Client: The target is the bacterial DNA-directed RNA polymerase sigma-70 factor.

Target sequence: MVSGVDGPGGDEAVLADIRAAQDGDAGAYARLVESWGGRLLRFCHNNLPATIDAEDAVQDVLLTAWQKLPGLDDQTRFRAWIYTIARNRCREVIRNAGRRATDPVPPEEVAVRIGSKQDPARAHTRDAAMMALRKGVAGLPDNQRRIWIMAQIDGLGYAEIADIEELPLSTIRGRLARARATIAKEMEPWR

Starting minibinder: DDDEDFANNFLFYEDEDEERRLAKRRKKSEKRVKRRIERLIEEGNLEQALIVAIIFDRLSRSSSPFFKKSYAKLYRAIYERR

Co-folded model of the target and the binder:
Amino acid sequence: MVSGVDGPGGDEAVLADIRAAQDGDAGAYARLVESWGGRLLRFCHNNLPATIDAEDAVQDVLLTAWQKLPGLDDQTRFRAWIYTIARNRCREVIRNAGRRATDPVPPEEVAVRIGSKQDPARAHTRDAAMMALRKGVAGLPDNQRRIWIMAQIDGLGYAEIADIEELPLSTIRGRLARARATIAKEMEPWR
Amino acid sequence: DDDEDFANNFLFYEDEDEERRLAKRRKKSEKRVKRRIERLIEEGNLEQALIVAIIFDRLSRSSSPFFKKSYAKLYRAIYERR
Repeated sequence: MVSGVDGPGGDEAVLADIRAAQDGDAGAYARLVESWGGRLLRFCHNNLPATIDAEDAVQDVLLTAWQKLPGLDDQTRFRAWIYTIARNRCREVIRNAGRRATDPVPPEEVAVRIGSKQDPARAHTRDAAMMALRKGVAGLPDNQRRIWIMAQIDGLGYAEIADIEELPLSTIRGRLARARATIAKEMEPWR
Repeated sequence: DDDEDFANNFLFYEDEDEERRLAKRRKKSEKRVKRRIERLIEEGNLEQALIVAIIFDRLSRSSSPFFKKSYAKLYRAIYERR
């Protein structure tokens, strides 16, 4: 694992690709899509109800990002910037579907058939701990779950999450602290 | 490898039933993207059509002949017409 290189947004090679894509270089943009597509798909999957195709949303996010990229003045903020486009797109898609009040799909539907289980005690314990974690995360209020996933799964910093969510930094800290406390309590039997 | 593997395993599930569901979703997405590319070409938006083709190709990690042909045709029309 490369723990010191967390996102493409600060790397000099990534900055060069961003600048080239701003000037219309489709090849540079293809590299950015390859680097970011999976992360954006995870984000959209976790922010959209199951009735909305996350792959279609990511395609729209990436097309919008291409169109808006010439307007990005500070390329070092690319990570927060592209996640903001993704969040705004998810809100827009949900609003446009607004004749139904739909919640995001609970992770239980995704996790119901996680792996075949063998019956060795250690494999059983690890699988059960993962299921408990997923259950704990699924039980979080939506505003806490979204922030927890951005911090813990996507590796975003507090300031980035505050920008993306358009919320005060103190609110982000409070929600993340509560989410972590809930998850820690759910994981206590599995320590 | 643990953090990226954890993120992928936590958020994406890999059994045969899920694989079949994902394959069906990919086919639907491919049809929609093909129609979008065709519309953009008809409207004369060749650069946007190219970008849409690139986006789908990189997200799908697919070698689909349709998208390879679309990419090559659009690239020639945009960059080799001079």

Consultant: Every structure and every effect on binding here is a computed prediction, not a measurement.

Client: The first step changes the binder's third helix with I55F. What happens?

Consultant: Predicted affinity falls sharply. I55 nestles among the target's Y29, Q59, L62 and L63, whereas with phenylalanine the binder cannot be reliably placed. The ring is probably too bulky. The starting design stays.

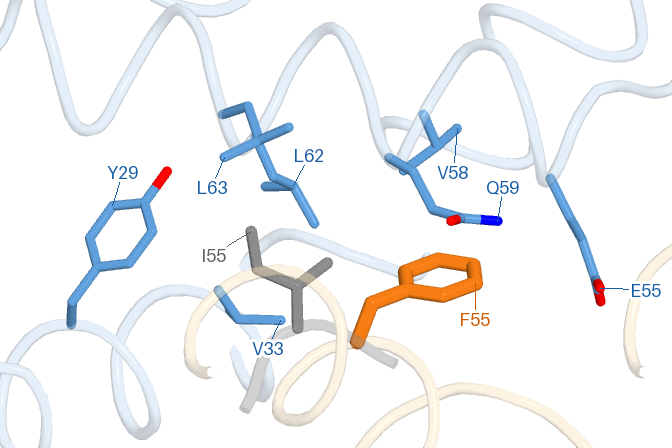
I55F near target Y29, Q59, L62 and L63, with the old side chain gray, the new one orange and target residues blue. Dashes in these pictures mark polar contacts in a single prediction; the discussion ignores those that don't recur across predictions.

Client: What about D2E, F6Y and R26W together?

Consultant: Predicted affinity rises, making this the best design so far. In the binder's second helix, R26 only grazes target E55, while W26 lies against L41, E55, V58 and Q59, plausibly burying more surface. In the first helix, position 6 leaves target M130, L133 and I153 for A138 and a hydrogen bond with R145. Position 2 has no lasting contact. The binder also shifts, and no single change can take the credit.

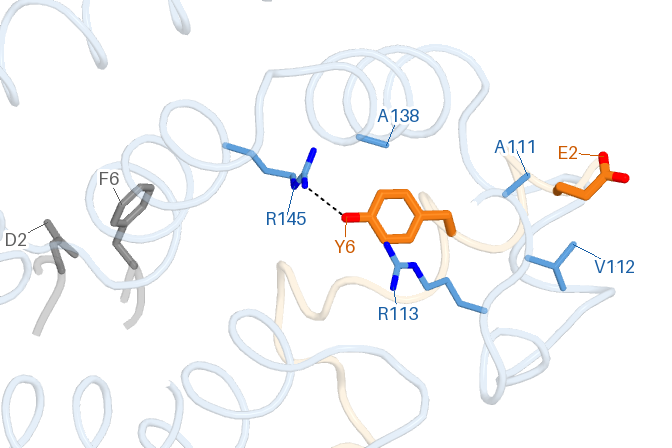
F6Y and D2E, with the old binder overlaid on the new pose, near target R113, A138 and R145.

Client: Building on that, E14G and I55L?

Consultant: There is a steep fall in predicted affinity, so neither is kept. Leucine retains the target's V33 and L62 but loses Q59 and L63, suggesting that shape matters as well as hydrophobicity. Glycine gives up a faint touch on target R42 and may loosen the binder's loop, so either change could be responsible.

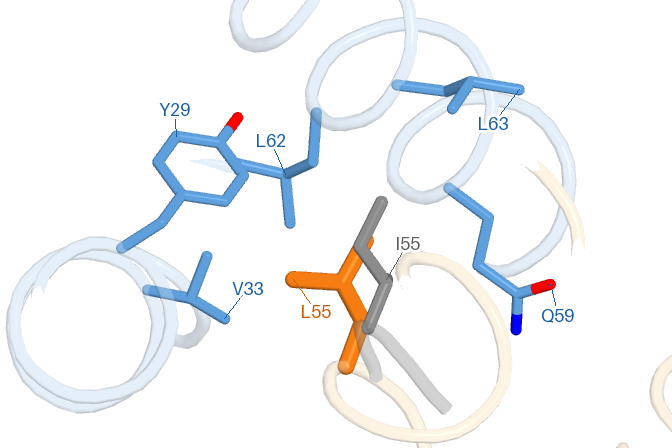
I55L among target Y29, V33, Q59, L62 and L63.

Client: And N8G alone?

Consultant: Predicted affinity holds steady, and N8 stays. This first-helix residue only brushes target M131 and R134, so there seems little to lose. Binder Y6 also lets go of target A138 and R145, hinting that those contacts are dispensable.

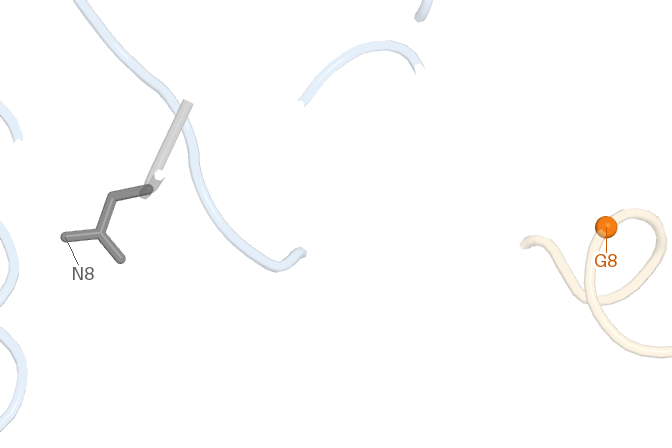
N8G, with the old binder overlaid on the new pose.

Client: How do E2Y and R25E fare?

Consultant: They leave predicted affinity about level and are not adopted. Binder R25 rests on target L41, hydrogen-bonds to H45 and forms a salt bridge with E55. Glutamate instead puts like charges together, while binder Y2 merely skims target Q152. The contacts don't explain the absence of a penalty.

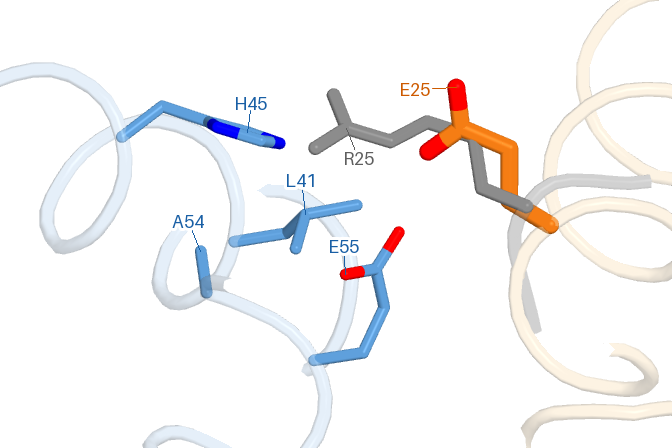
R25E beside target L41, H45 and E55.

Client: What does V52N do?

Consultant: It raises predicted affinity and joins the best design so far. In the third helix, valine hardly reaches target L63, while asparagine hydrogen-bonds to target Q59, including through backbone. A polar group seems to suit that neighboring amide. As the binder resettles, its R25 also gains a salt bridge to target D53, and its S29 a hydrogen bond to D56.

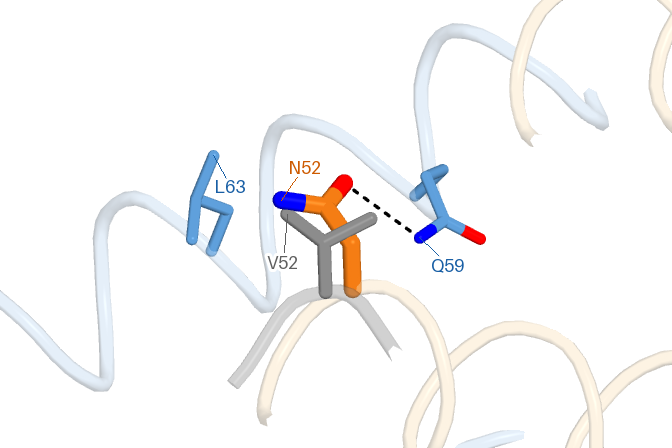
V52N beside target Q59 and L63.

Client: With N52 in place, what about D5E, N8G and E14P?

Consultant: Predicted affinity falls, and the changes are dropped. Binder positions 5 and 14 have no stable contact before or after, and G8 just grazes target R42. Binder R25 draws back somewhat from target D53, but the contacts explain little. Glycine and proline might disturb the backbone.

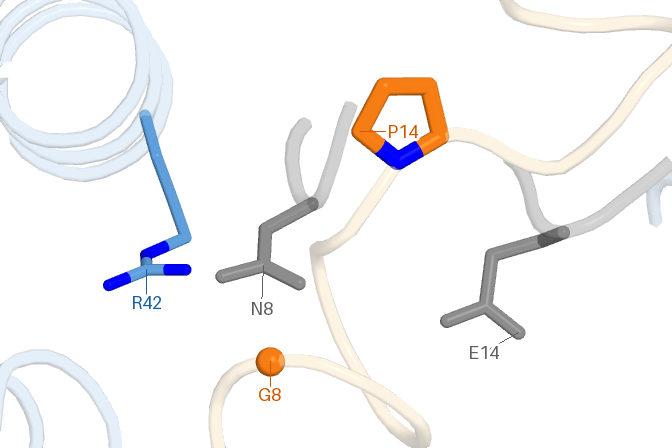
N8G and E14P near target R42, with the old binder overlaid on the new pose.

Client: And the step with I51V and F56L?

Consultant: Predicted affinity falls a long way, so both are discarded. In the third helix, I51 spans target Y29, L63 and W66, and the shorter valine loses L63. Binder position 56 scarcely meets target Q59 either way. Poorer hydrophobic filling is a plausible cause, though the changes aren't separated.

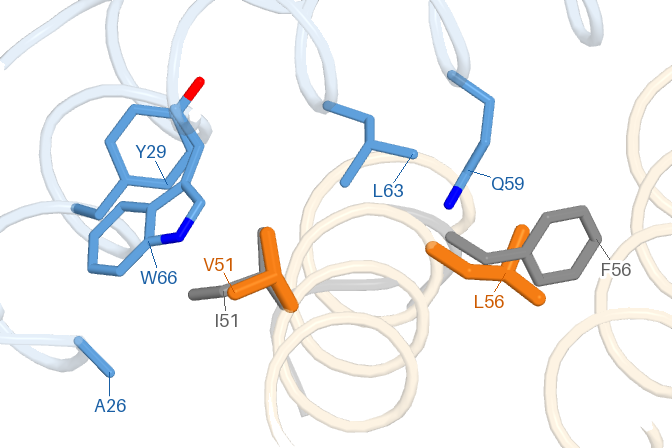
I51V and F56L near target Y29, Q59, L63 and W66.

Client: What comes of D5Y with V33A?

Consultant: Predicted affinity is essentially unchanged, and neither carries forward. Binder position 5, previously free, now meets target P49 and I94, while alanine loses most of valine's contact with target Q59. Gains and losses may cancel.

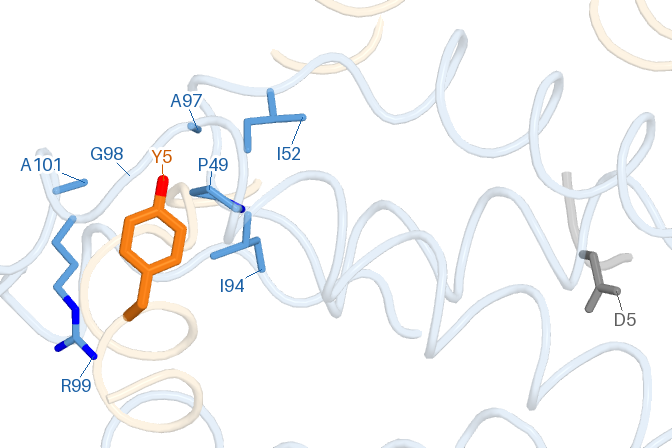
D5Y near target P49 and I94, with the old binder overlaid on the new pose.

Client: How about F56M and R58K?

Consultant: This pair brings a rise in predicted affinity and becomes the best design so far. Lysine keeps arginine's contact with target V33 but loses the salt bridge to E34, and methionine still only brushes target Q59. Neither obviously explains the gain. It may come from the accompanying shift, which brings binder R32 to target D53, L59 to V33 and Y71 to A30.

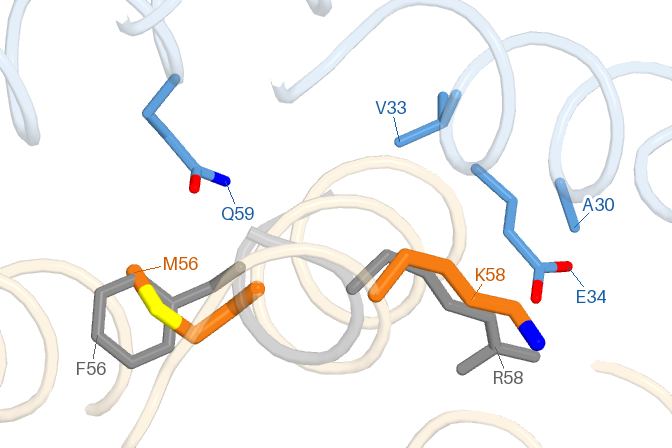
R58K and F56M near target A30, V33, E34 and Q59.

Client: From there, E14P, R25K and S29R?

Consultant: Predicted affinity falls, so none stays. Binder position 25 switches its salt bridge from target E55 to D53. R29 replaces serine's hydrogen bond to target D56 with salt bridges to D53, E55 and D56, and position 14 remains unengaged. However, binder W26 loses target L41, R32 loses D53 and V33 loses Q59. The new charge pairs may displace more useful contacts.

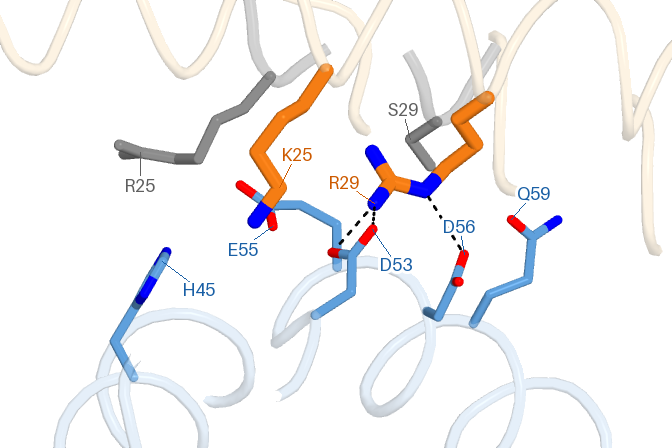
S29R and R25K facing target D53, E55 and D56.

Client: What about Y13I and Y75E?

Consultant: Predicted affinity hardly moves, and the tyrosines stay. The binder's loop residue 13 loses target M130, and fourth-helix residue 75 loses a light touch on A26 and G27. Neither contact appears essential.

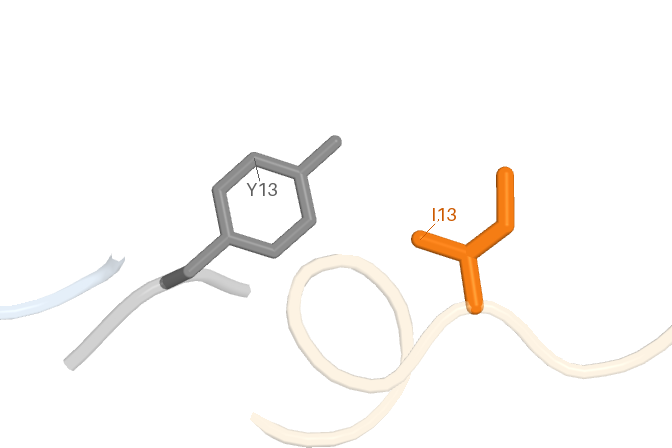
Y13I, with the old binder overlaid on the new pose.

Client: And E16S, E18R and K28D in the second helix?

Consultant: Predicted affinity stays much the same, so they are set aside. Binder position 16 remains unengaged, R18 skims target H45, and D28 forfeits lysine's salt bridge to target D53. New hydrogen bonds, from binder R25 to the target's A50 backbone and from S29 to Q59, may compensate.

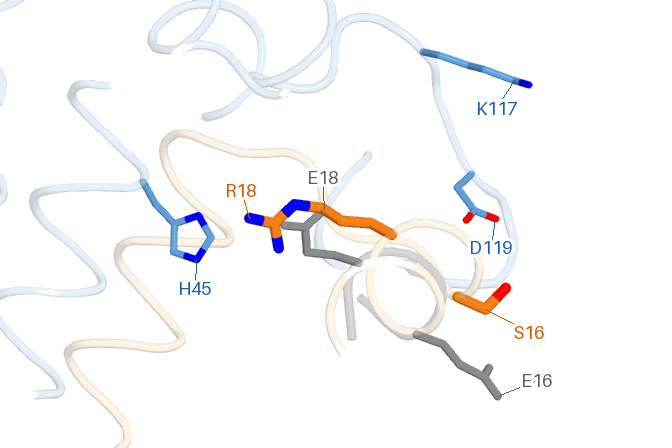
E18R and E16S near target H45, K117 and D119.

Client: What happens with L11V, E16D and R21H?

Consultant: A fall in predicted affinity rules them out. Binder L11 sits against the target's hydrophobic I114, W148 and I153, while valine ends up by the more polar R42, H45 and N46. Binder position 21 loses a slight contact with target K117, and 16 has none to lose. Leaving the hydrophobic patch is a likely cost, though it isn't isolated.

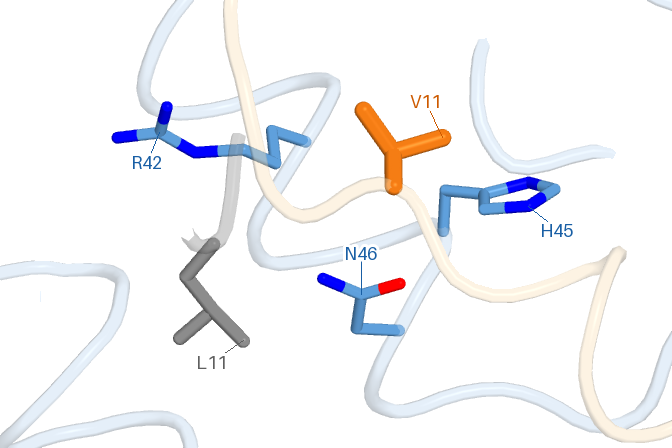
L11V near target R42, H45 and N46, with the old binder overlaid on the new pose.

Client: How do Y6K, N8R and W26Y do?

Consultant: Predicted affinity falls, and they are not retained. Binder Y26 keeps target E55 but, unlike tryptophan, misses L41. R8 loses asparagine's contact with target I153, and position 6 is unengaged either way. Either lost contact could matter.

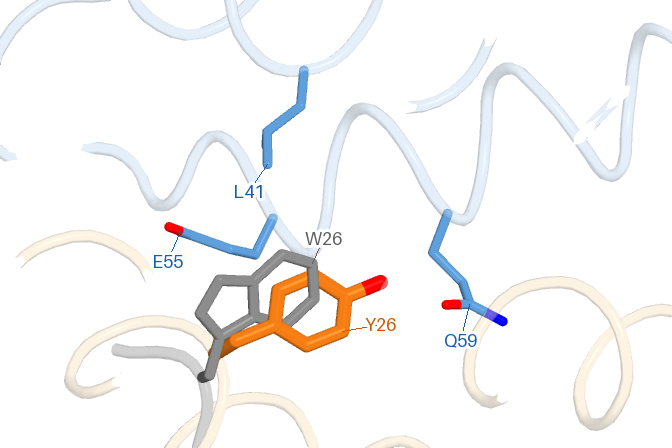
W26Y beside target L41, E55 and Q59.

Client: And F10D with L50F?

Consultant: Here predicted affinity falls, and both are left out. In the first helix, F10 leans on target M130, a nonpolar partner that aspartate abandons. Binder position 50 touches target A26 with either side chain, but nearby E47 loses target W66 and I51 loses Y29. Both changes may contribute.

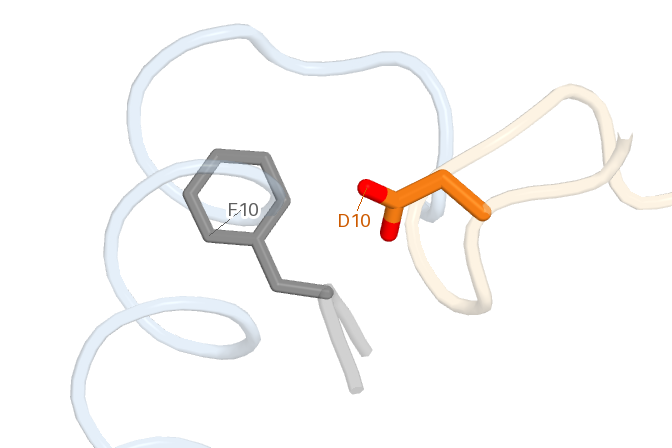
F10D, with the old binder overlaid on the new pose.

Client: Which design comes out best overall?

Consultant: The one carrying D2E, F6Y, R26W, V52N, F56M and R58K. Its predicted affinity is far above the start's, and its interface is confidently modelled.

Final sequence: DEDEDYANNFLFYEDEDEERRLAKRWKKSEKRVKRRIERLIEEGNLEQALINAIIMDKLSRSSSPFFKKSYAKLYRAIYERR

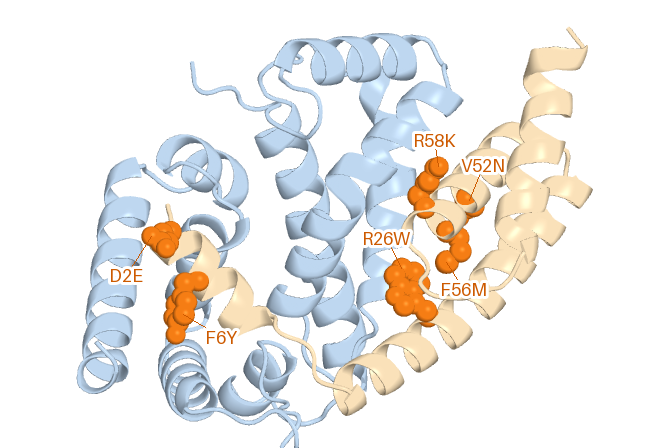
The final complex, with the target pale blue, the binder pale orange and side chains that differ from the start as orange spheres.

Client: So what does this target want from a binder?

Consultant: The predictions favor a closely fitted third helix, with isoleucines at 51 and 55 against the target's Y29, L62, L63 and W66 surface, and asparagine at 52 hydrogen-bonding to target Q59. On the second helix they favor tryptophan at 26 reaching target L41, while R25, S29, R32 and R36 face the target's acidic D53, E55, D56 and D60. On the first, they favor hydrophobic F10, L11 and F12 against target I114, M130, W148 and I153.

They argue most directly against phenylalanine at binder position 55. Less certainly, because the changes come in groups, they disfavor leucine at 55, smaller side chains at 11, 26 and 51, aspartate at 10, glycine or proline at 14, and extra salt bridges that come at the expense of existing packing.